# Minibinder variants against a DUF2141 domain-containing protein

A loop phenylalanine, with a leucine beside it, stands out among the arginines and prolines of this site on the target, a DUF2141 domain-containing protein from Sphingomonadales. The binder is a helical miniprotein of 76 residues. All structures and binding effects described here are predicted by computer, and none is measured at the bench.

Target sequence: MLRSFLNAAAALSTALLATQAASEDVIVMVSGVEGQKGDVACRLYNSPRNFPFGRGTAGEDRTKRAAGAAACVFRGLAPGNYALVVALLPEGQADITRDFLGRPRQPWGVSNNIRHVMRPPRFHEAAFTLEGGKSLSLTIALAK

Starting binder: MYEESDKLVDEFMEKLVKALEKGNLAKEGIKALEKFIKDLKKLEVDLAELHIDMILNWLSPRFDAHPELKEKLENV

Predicted structure:
Amino acid sequence: MLRSFLNAAAALSTALLATQAASEDVIVMVSGVEGQKGDVACRLYNSPRNFPFGRGTAGEDRTKRAAGAAACVFRGLAPGNYALVVALLPEGQADITRDFLGRPRQPWGVSNNIRHVMRPPRFHEAAFTLEGGKSLSLTIALAK
Amino acid sequence: MYEESDKLVDEFMEKLVKALEKGNLAKEGIKALEKFIKDLKKLEVDLAELHIDMILNWLSPRFDAHPELKEKLENV
Repeated sequence: MLRSFLNAAAALSTALLATQAASEDVIVMVSGVEGQKGDVACRLYNSPRNFPFGRGTAGEDRTKRAAGAAACVFRGLAPGNYALVVALLPEGQADITRDFLGRPRQPWGVSNNIRHVMRPPRFHEAAFTLEGGKSLSLTIALAK
Repeated sequence: MYEESDKLVDEFMEKLVKALEKGNLAKEGIKALEKFIKDLKKLEVDLAELHIDMILNWLSPRFDAHPELKEKLENV
């Protein structure tokens, strides 16, 4: 019957020190919808999969606005490539609606303000890079 | 690489939209899809699934009336 005295303290001393970088945030401003009512709904994507309207998002935010510009905020993001989709939705409406050609009926836009007449924007066109230690502020123009 | 695949997507989408406007999606849509897949395979780009997902996402409500085209798109 041997009780092993003590070496738990040595194991604790090998814990790695993780230096926390400043939180990387993306702050989203909108333009083009001054005087219009609704909620600003933002979806953040970190891969081409499901962009621009699929459900596999890296984050979502929705801010109630009476009128004018609104902001969405995504906090604590890992460095990497991201793309944003933003829409102005009537209060109580959970998602965009689409016209005959699949285009959103509500004011909307994507990062880098990419617009095409007859096709959706692609992730690589809307992508921006979030580097470690560098928070970003983006302005996205919304239009029908 | 993206420039070439972007052109193929543009061509396919143009044909698909024209087929929708004329009510001819099942016939002309399948022809356009077959050409699109063939051209993507020549590029040997491992992005075909992502392009198809984008198109399905964009036009999904319109494919309910065209199950042959929807099935072909989902099986690329």

Each trial mutates the current lead, the best design so far, and is compared with it.

## Trial 1: L50E

L50E ranks lower than the starting design. It puts a charge in place of a leucine on binder helix 3, but neither version docks reliably, so contacts cannot explain the drop.

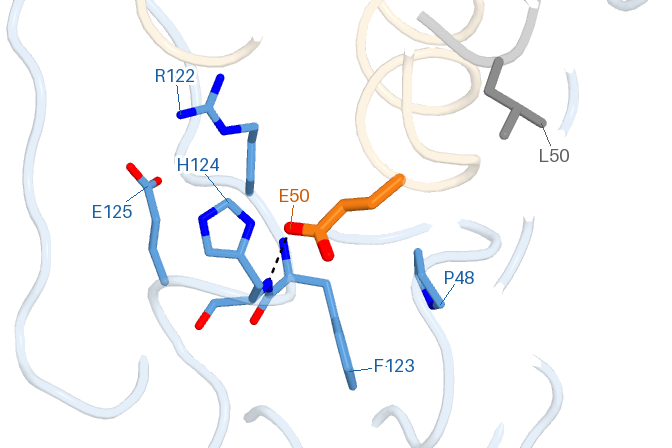
L50E near target Pro48, Arg122, Phe123, His124 and Glu125 (blue), with the old side chain gray, the new one orange and the old binder overlaid on the new pose. Only one of the repeated predictions is pictured each time, with dashes for its possible hydrogen bonds; the text counts only contacts that most of the models share.

## Trial 2: V9D/V17W

V9D/V17W is expected to hurt. Two valines on binder helix 1 become an acid and a bulky aromatic. With no dependable pose, the cause stays open.

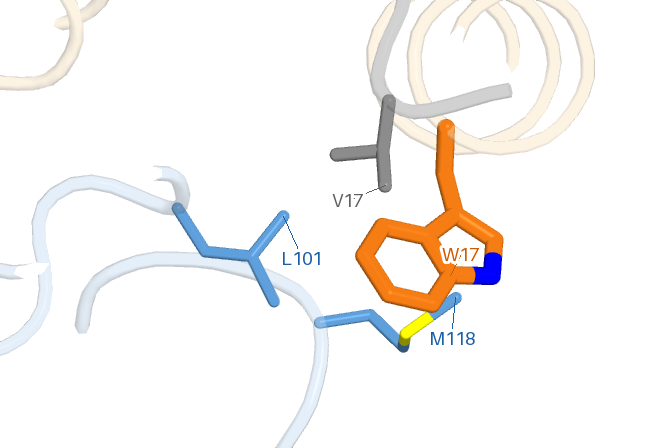
V17W with target Leu101 and Met118.

## Trial 3: N57Y

N57Y leaves the ranking about the same. The binder's placement is uncertain with either asparagine or tyrosine at this helix 3 position.

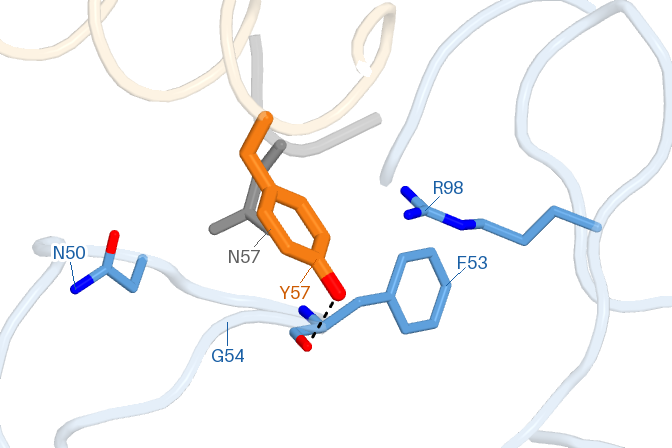
N57Y with target Asn50, Phe53, Gly54 and Arg98.

## Trial 4: Y2S/L50E

Predicted affinity is lower for Y2S/L50E. The binder loses an aromatic ring from helix 1 and still has no settled pose. L50E already ranks lower alone, so the effect of Y2S is unclear.

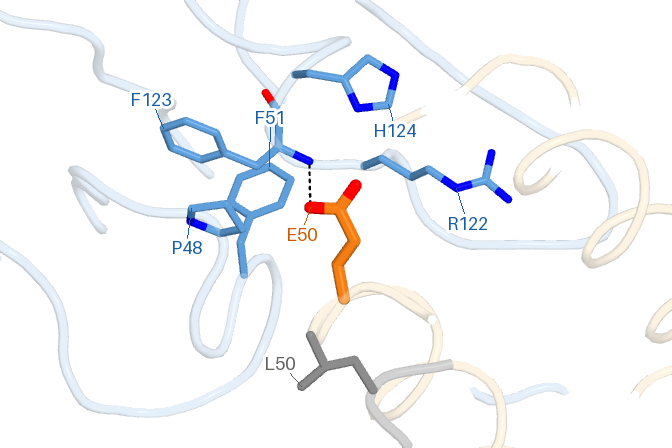
L50E with target Pro48, Phe51, Arg122, Phe123 and His124, the old binder overlaid on the new pose.

## Trial 5: D10W/H51S

D10W/H51S ranks lower. Binder helix 1 trades an acid for tryptophan and helix 3 a histidine for serine, but docking is too uncertain to say why the pair loses.

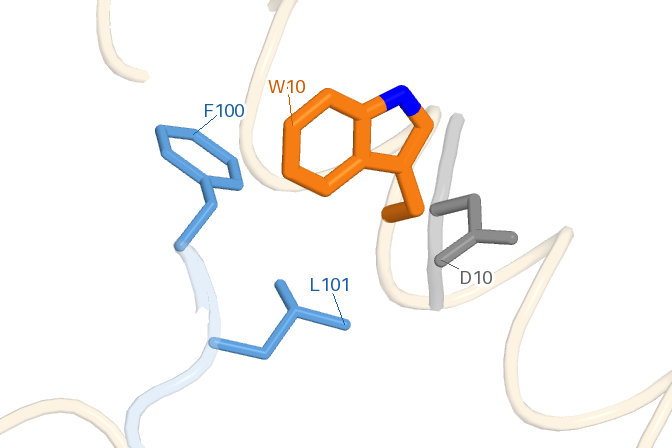
D10W with target Phe100 and Leu101, the old binder overlaid on the new pose.

## Trial 6: D6Y

With D6Y, predicted affinity is lower. Removing an acid from binder helix 1 may suit an arginine-rich site poorly, though no trustworthy pose supports that inference here.

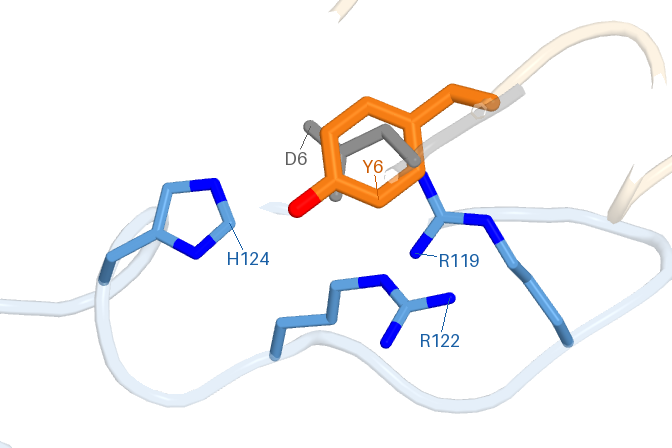
D6Y with target Arg119, Arg122 and His124.

## Trial 7: E21R

E21R is expected to make little difference. Reversing this charge on binder helix 1 leaves the docking unresolved, and the starting design remains the current lead.

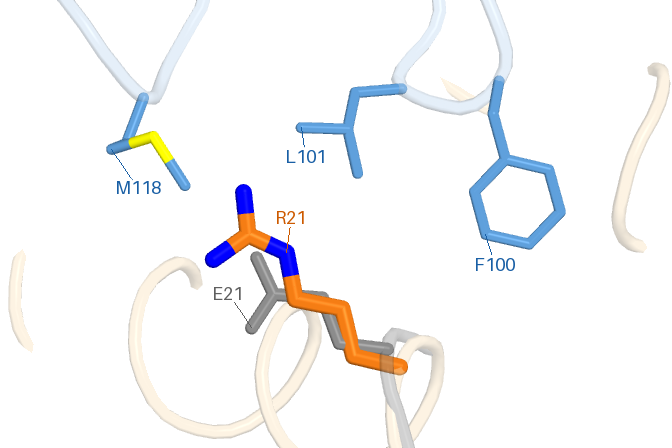
E21R with target Phe100, Leu101 and Met118.

## Trial 8: R62L

The modelled interface improves with R62L. The binder now takes a well-defined pose, with Leu62 on helix 3 resting against target Phe100. Leucine probably suits this hydrophobic ring better than arginine, whose charge may also be unwelcome near target Arg98. This variant becomes the current lead.

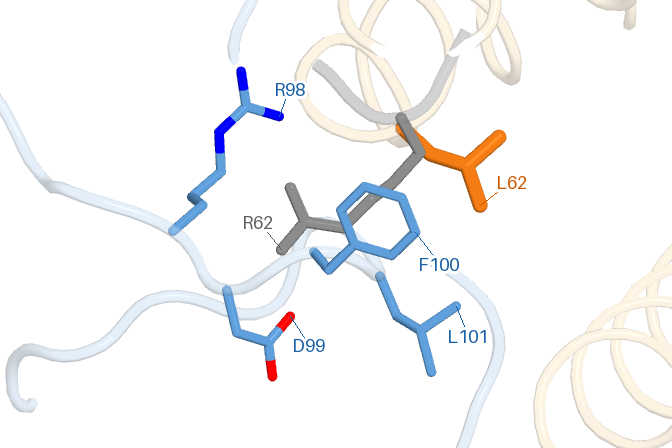
R62L with target Arg98, Asp99, Phe100 and Leu101.

## Trial 9: E49W

E49W ranks level with the current lead and is not kept. Neither glutamate nor tryptophan at this position on binder helix 3 holds a consistent contact with the target, which may explain the indifference.

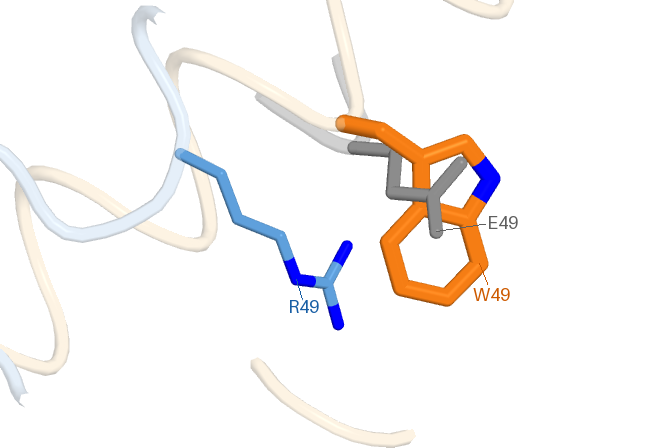
E49W with target Arg49.

## Trial 10: S60Q

Predicted affinity hardly moves with S60Q. Ser60 on binder helix 3 hydrogen-bonds to target Arg98, whereas the longer glutamine only grazes it. The bond appears dispensable, though serine stays.

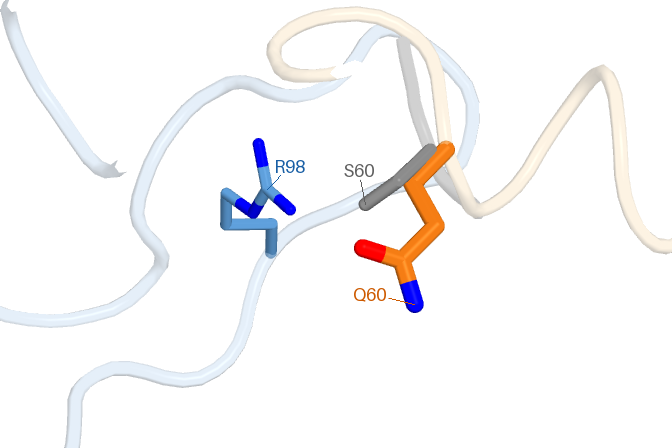
S60Q with target Arg98.

## Trial 11: L20S

L20S ranks about the same and is set aside. Leu20 on binder helix 1 lies against target Phe100 and Leu101, while serine just brushes Phe100. Other contacts may compensate: binder Leu25 now meets that ring, and binder Leu62 forms a backbone-to-backbone hydrogen bond with the same residue.

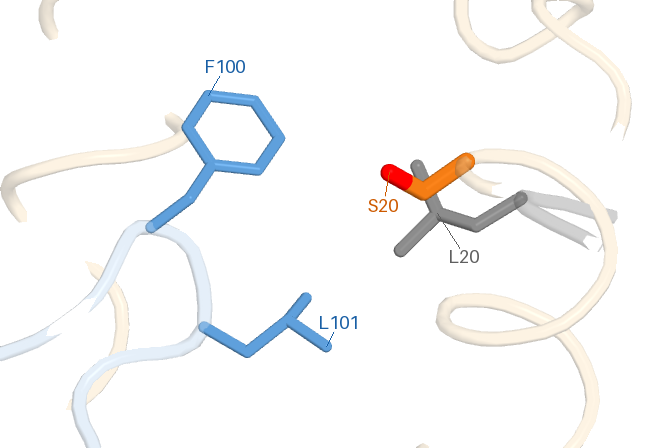
L20S with target Phe100 and Leu101.

## Trial 12: M13F/H51I

Predicted affinity is far higher for M13F/H51I, which becomes the current lead. On binder helix 1, Phe13 keeps methionine's contacts with target Met118 and Arg119 and also reaches Pro120. On binder helix 3, Ile51 still leans on target Arg122 but gives up histidine's hydrogen bond to it, and binder Ser5 now supplies one.

Binder Leu25 and the Leu62 backbone gain contacts with target Phe100, while binder Val17, Pro61 and His66 lose theirs with target Leu101, Arg98 and Phe100, respectively. Aromatic rings pack well against proline, and isoleucine may suit the aliphatic stem of arginine, but neither mutation can be credited separately.

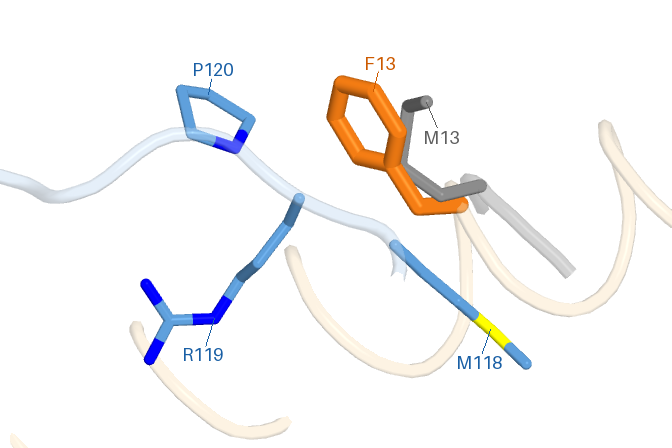
M13F with target Met118, Arg119 and Pro120.

## Trial 13: E14Y/P61W

With E14Y/P61W, the modelled interface deteriorates. Binder Tyr14 loses the contact that glutamate makes with target Met118. Binder Trp61 touches target Phe100, as proline does, and adds a hydrogen bond to its backbone. However, hydrogen bonds from binder Trp58 and Ser60 to target Arg98 disappear, as does the one from binder Leu62 to target Phe100. The large ring may disturb the fit of helix 3, although either mutation could be responsible.

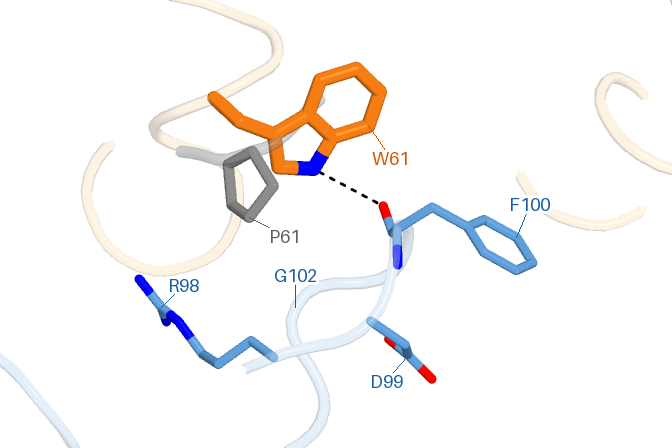
P61W with target Arg98, Asp99, Phe100 and Gly102.

## Trial 14: L50E

L50E ranks higher on this background and joins the current lead. Binder Glu50 retains leucine's packing against target Pro48 and adds a salt bridge to target Arg122. Nearby, binder Glu49 pairs with target Arg49, binder Asp53 rests against that arginine, and binder Asn57 meets target Gly54.

The same mutation ranks lower in trial 1. A plausible reading is that the charge pays off only once the rest of the interface holds it beside a partner.

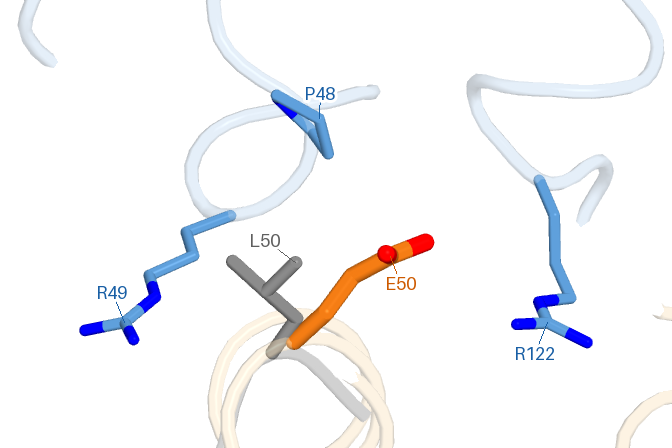
L50E with target Pro48, Arg49 and Arg122.

## Trial 15: L20Y/P61A

L20Y/P61A is expected neither to help nor to hurt, and is not kept. Binder Tyr20 covers target Phe100 and Leu101 as leucine does. Binder Ala61 touches target Arg98 in place of Phe100 and Gly102. Other shifts may cancel out: binder Val17, for example, takes over contacts with target Leu101 and Met118 from binder Leu16 and Phe13.

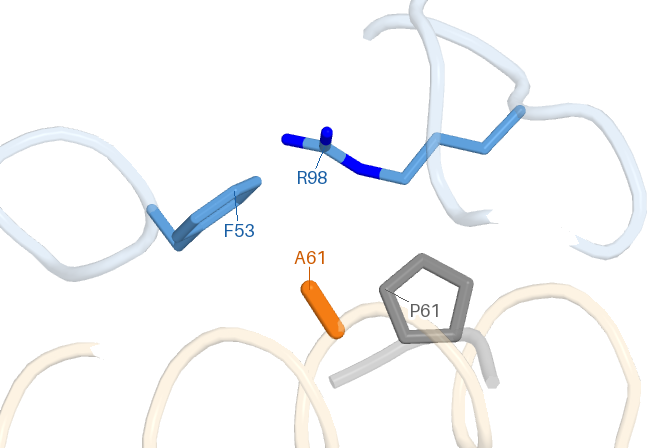
P61A with target Phe53 and Arg98, the old binder overlaid on the new pose.

## Trial 16: S5F/E14M

S5F/E14M ranks far lower. On binder helix 1, Phe5 cannot make serine's hydrogen bond to target Arg122 and scarcely meets it, while Met14 loses the contact with target Met118. Binder Glu49 and Asp53 also lose contacts with target Arg49. Removing polar groups near so many arginines is a likely cost, but each mutation's share is unknown.

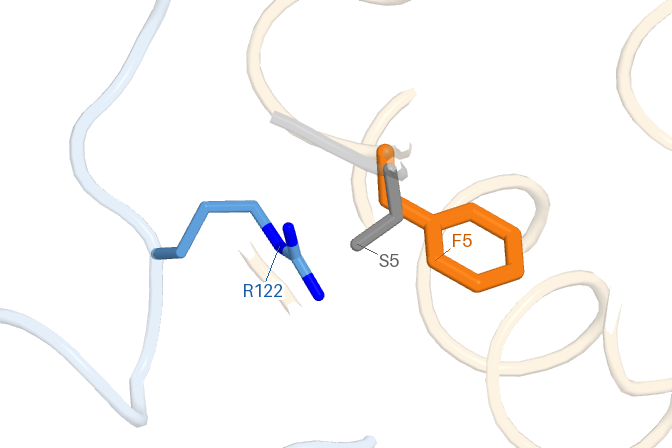
S5F with target Arg122.

## Trial 17: V9I/L16E

V9I/L16E is expected to hurt. On binder helix 1, Ile9 keeps valine's contact with target Arg119 and adds Arg122, but Glu16 loses leucine's packing against target Leu101. Binder Asp10 and Ile51 stop packing against those arginines, and binder Leu62 loses its backbone hydrogen bond. A charge beside the hydrophobic loop may be the problem, though crowding by isoleucine is also possible.

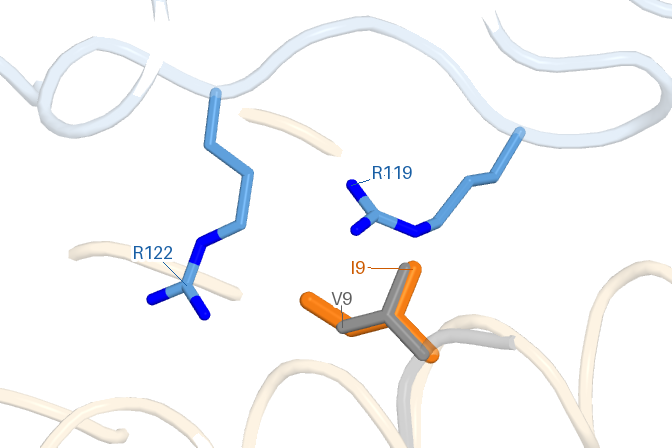
V9I with target Arg119 and Arg122.

## Trial 18: L25K

Predicted affinity is essentially unchanged by L25K, so the current lead stands. Lysine on binder helix 2 gives up leucine's contact with target Phe100, and binder Ala65 also leaves that ring. A new salt bridge from binder Glu21 to target Arg103, plus packing by binder Val17, may offset the losses.

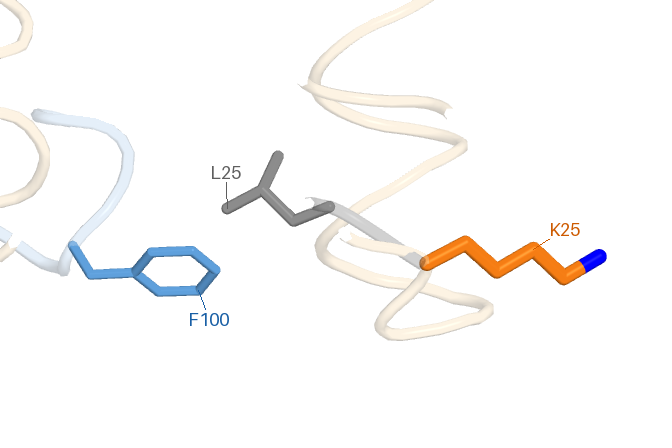
L25K with target Phe100.

## What this target wants from a binder

The best design is that of trial 14, carrying M13F/L50E/H51I/R62L. It ranks far higher than the start, and its interface is predicted with confidence.

Final binder: MYEESDKLVDEFFEKLVKALEKGNLAKEGIKALEKFIKDLKKLEVDLAEEIIDMILNWLSPLFDAHPELKEKLENV

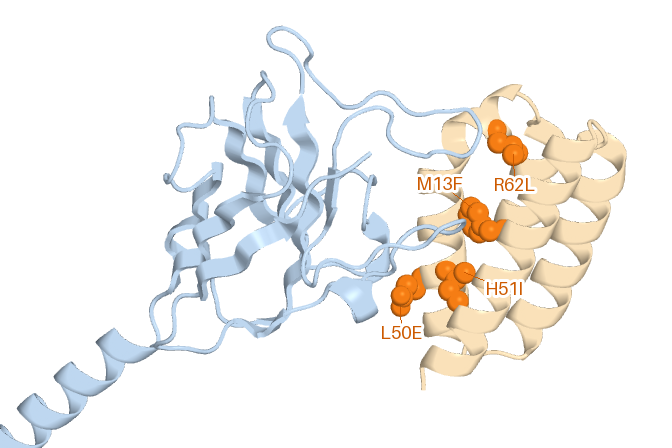
The final complex, with the target pale blue, the binder pale orange and side chains that differ from the start as orange spheres.

The predictions favor hydrophobic cover for target Phe100 and Leu101, most clearly leucine at binder position 62, supported by binder Leu16 and Leu59. They also favor binder Phe13 and Ile51, tested together, against the target loop from Met118 to Arg122. Binder Trp58, never varied, nestles among target residues including Phe53, Pro104, Trp108 and Pro120.

Around this core, the models favor acids and small polar groups facing the target's arginines. Binder Asp6 and Asp10 pair with target Arg119, binder Ser5, Asp6 and Glu50 with target Arg122, and binder Glu49 and Asp53 with target Arg49. Glu50 is predicted to help only in a binder that already docks well.

Binder positions 20, 25, 49 and 60 tolerate the substitutions tried. The predictions argue against arginine at position 62 and, on the evidence of paired mutations only, against bulky aromatics at 5 or 61, an acid at 16, and replacing the acid at 14 with a hydrophobic side chain.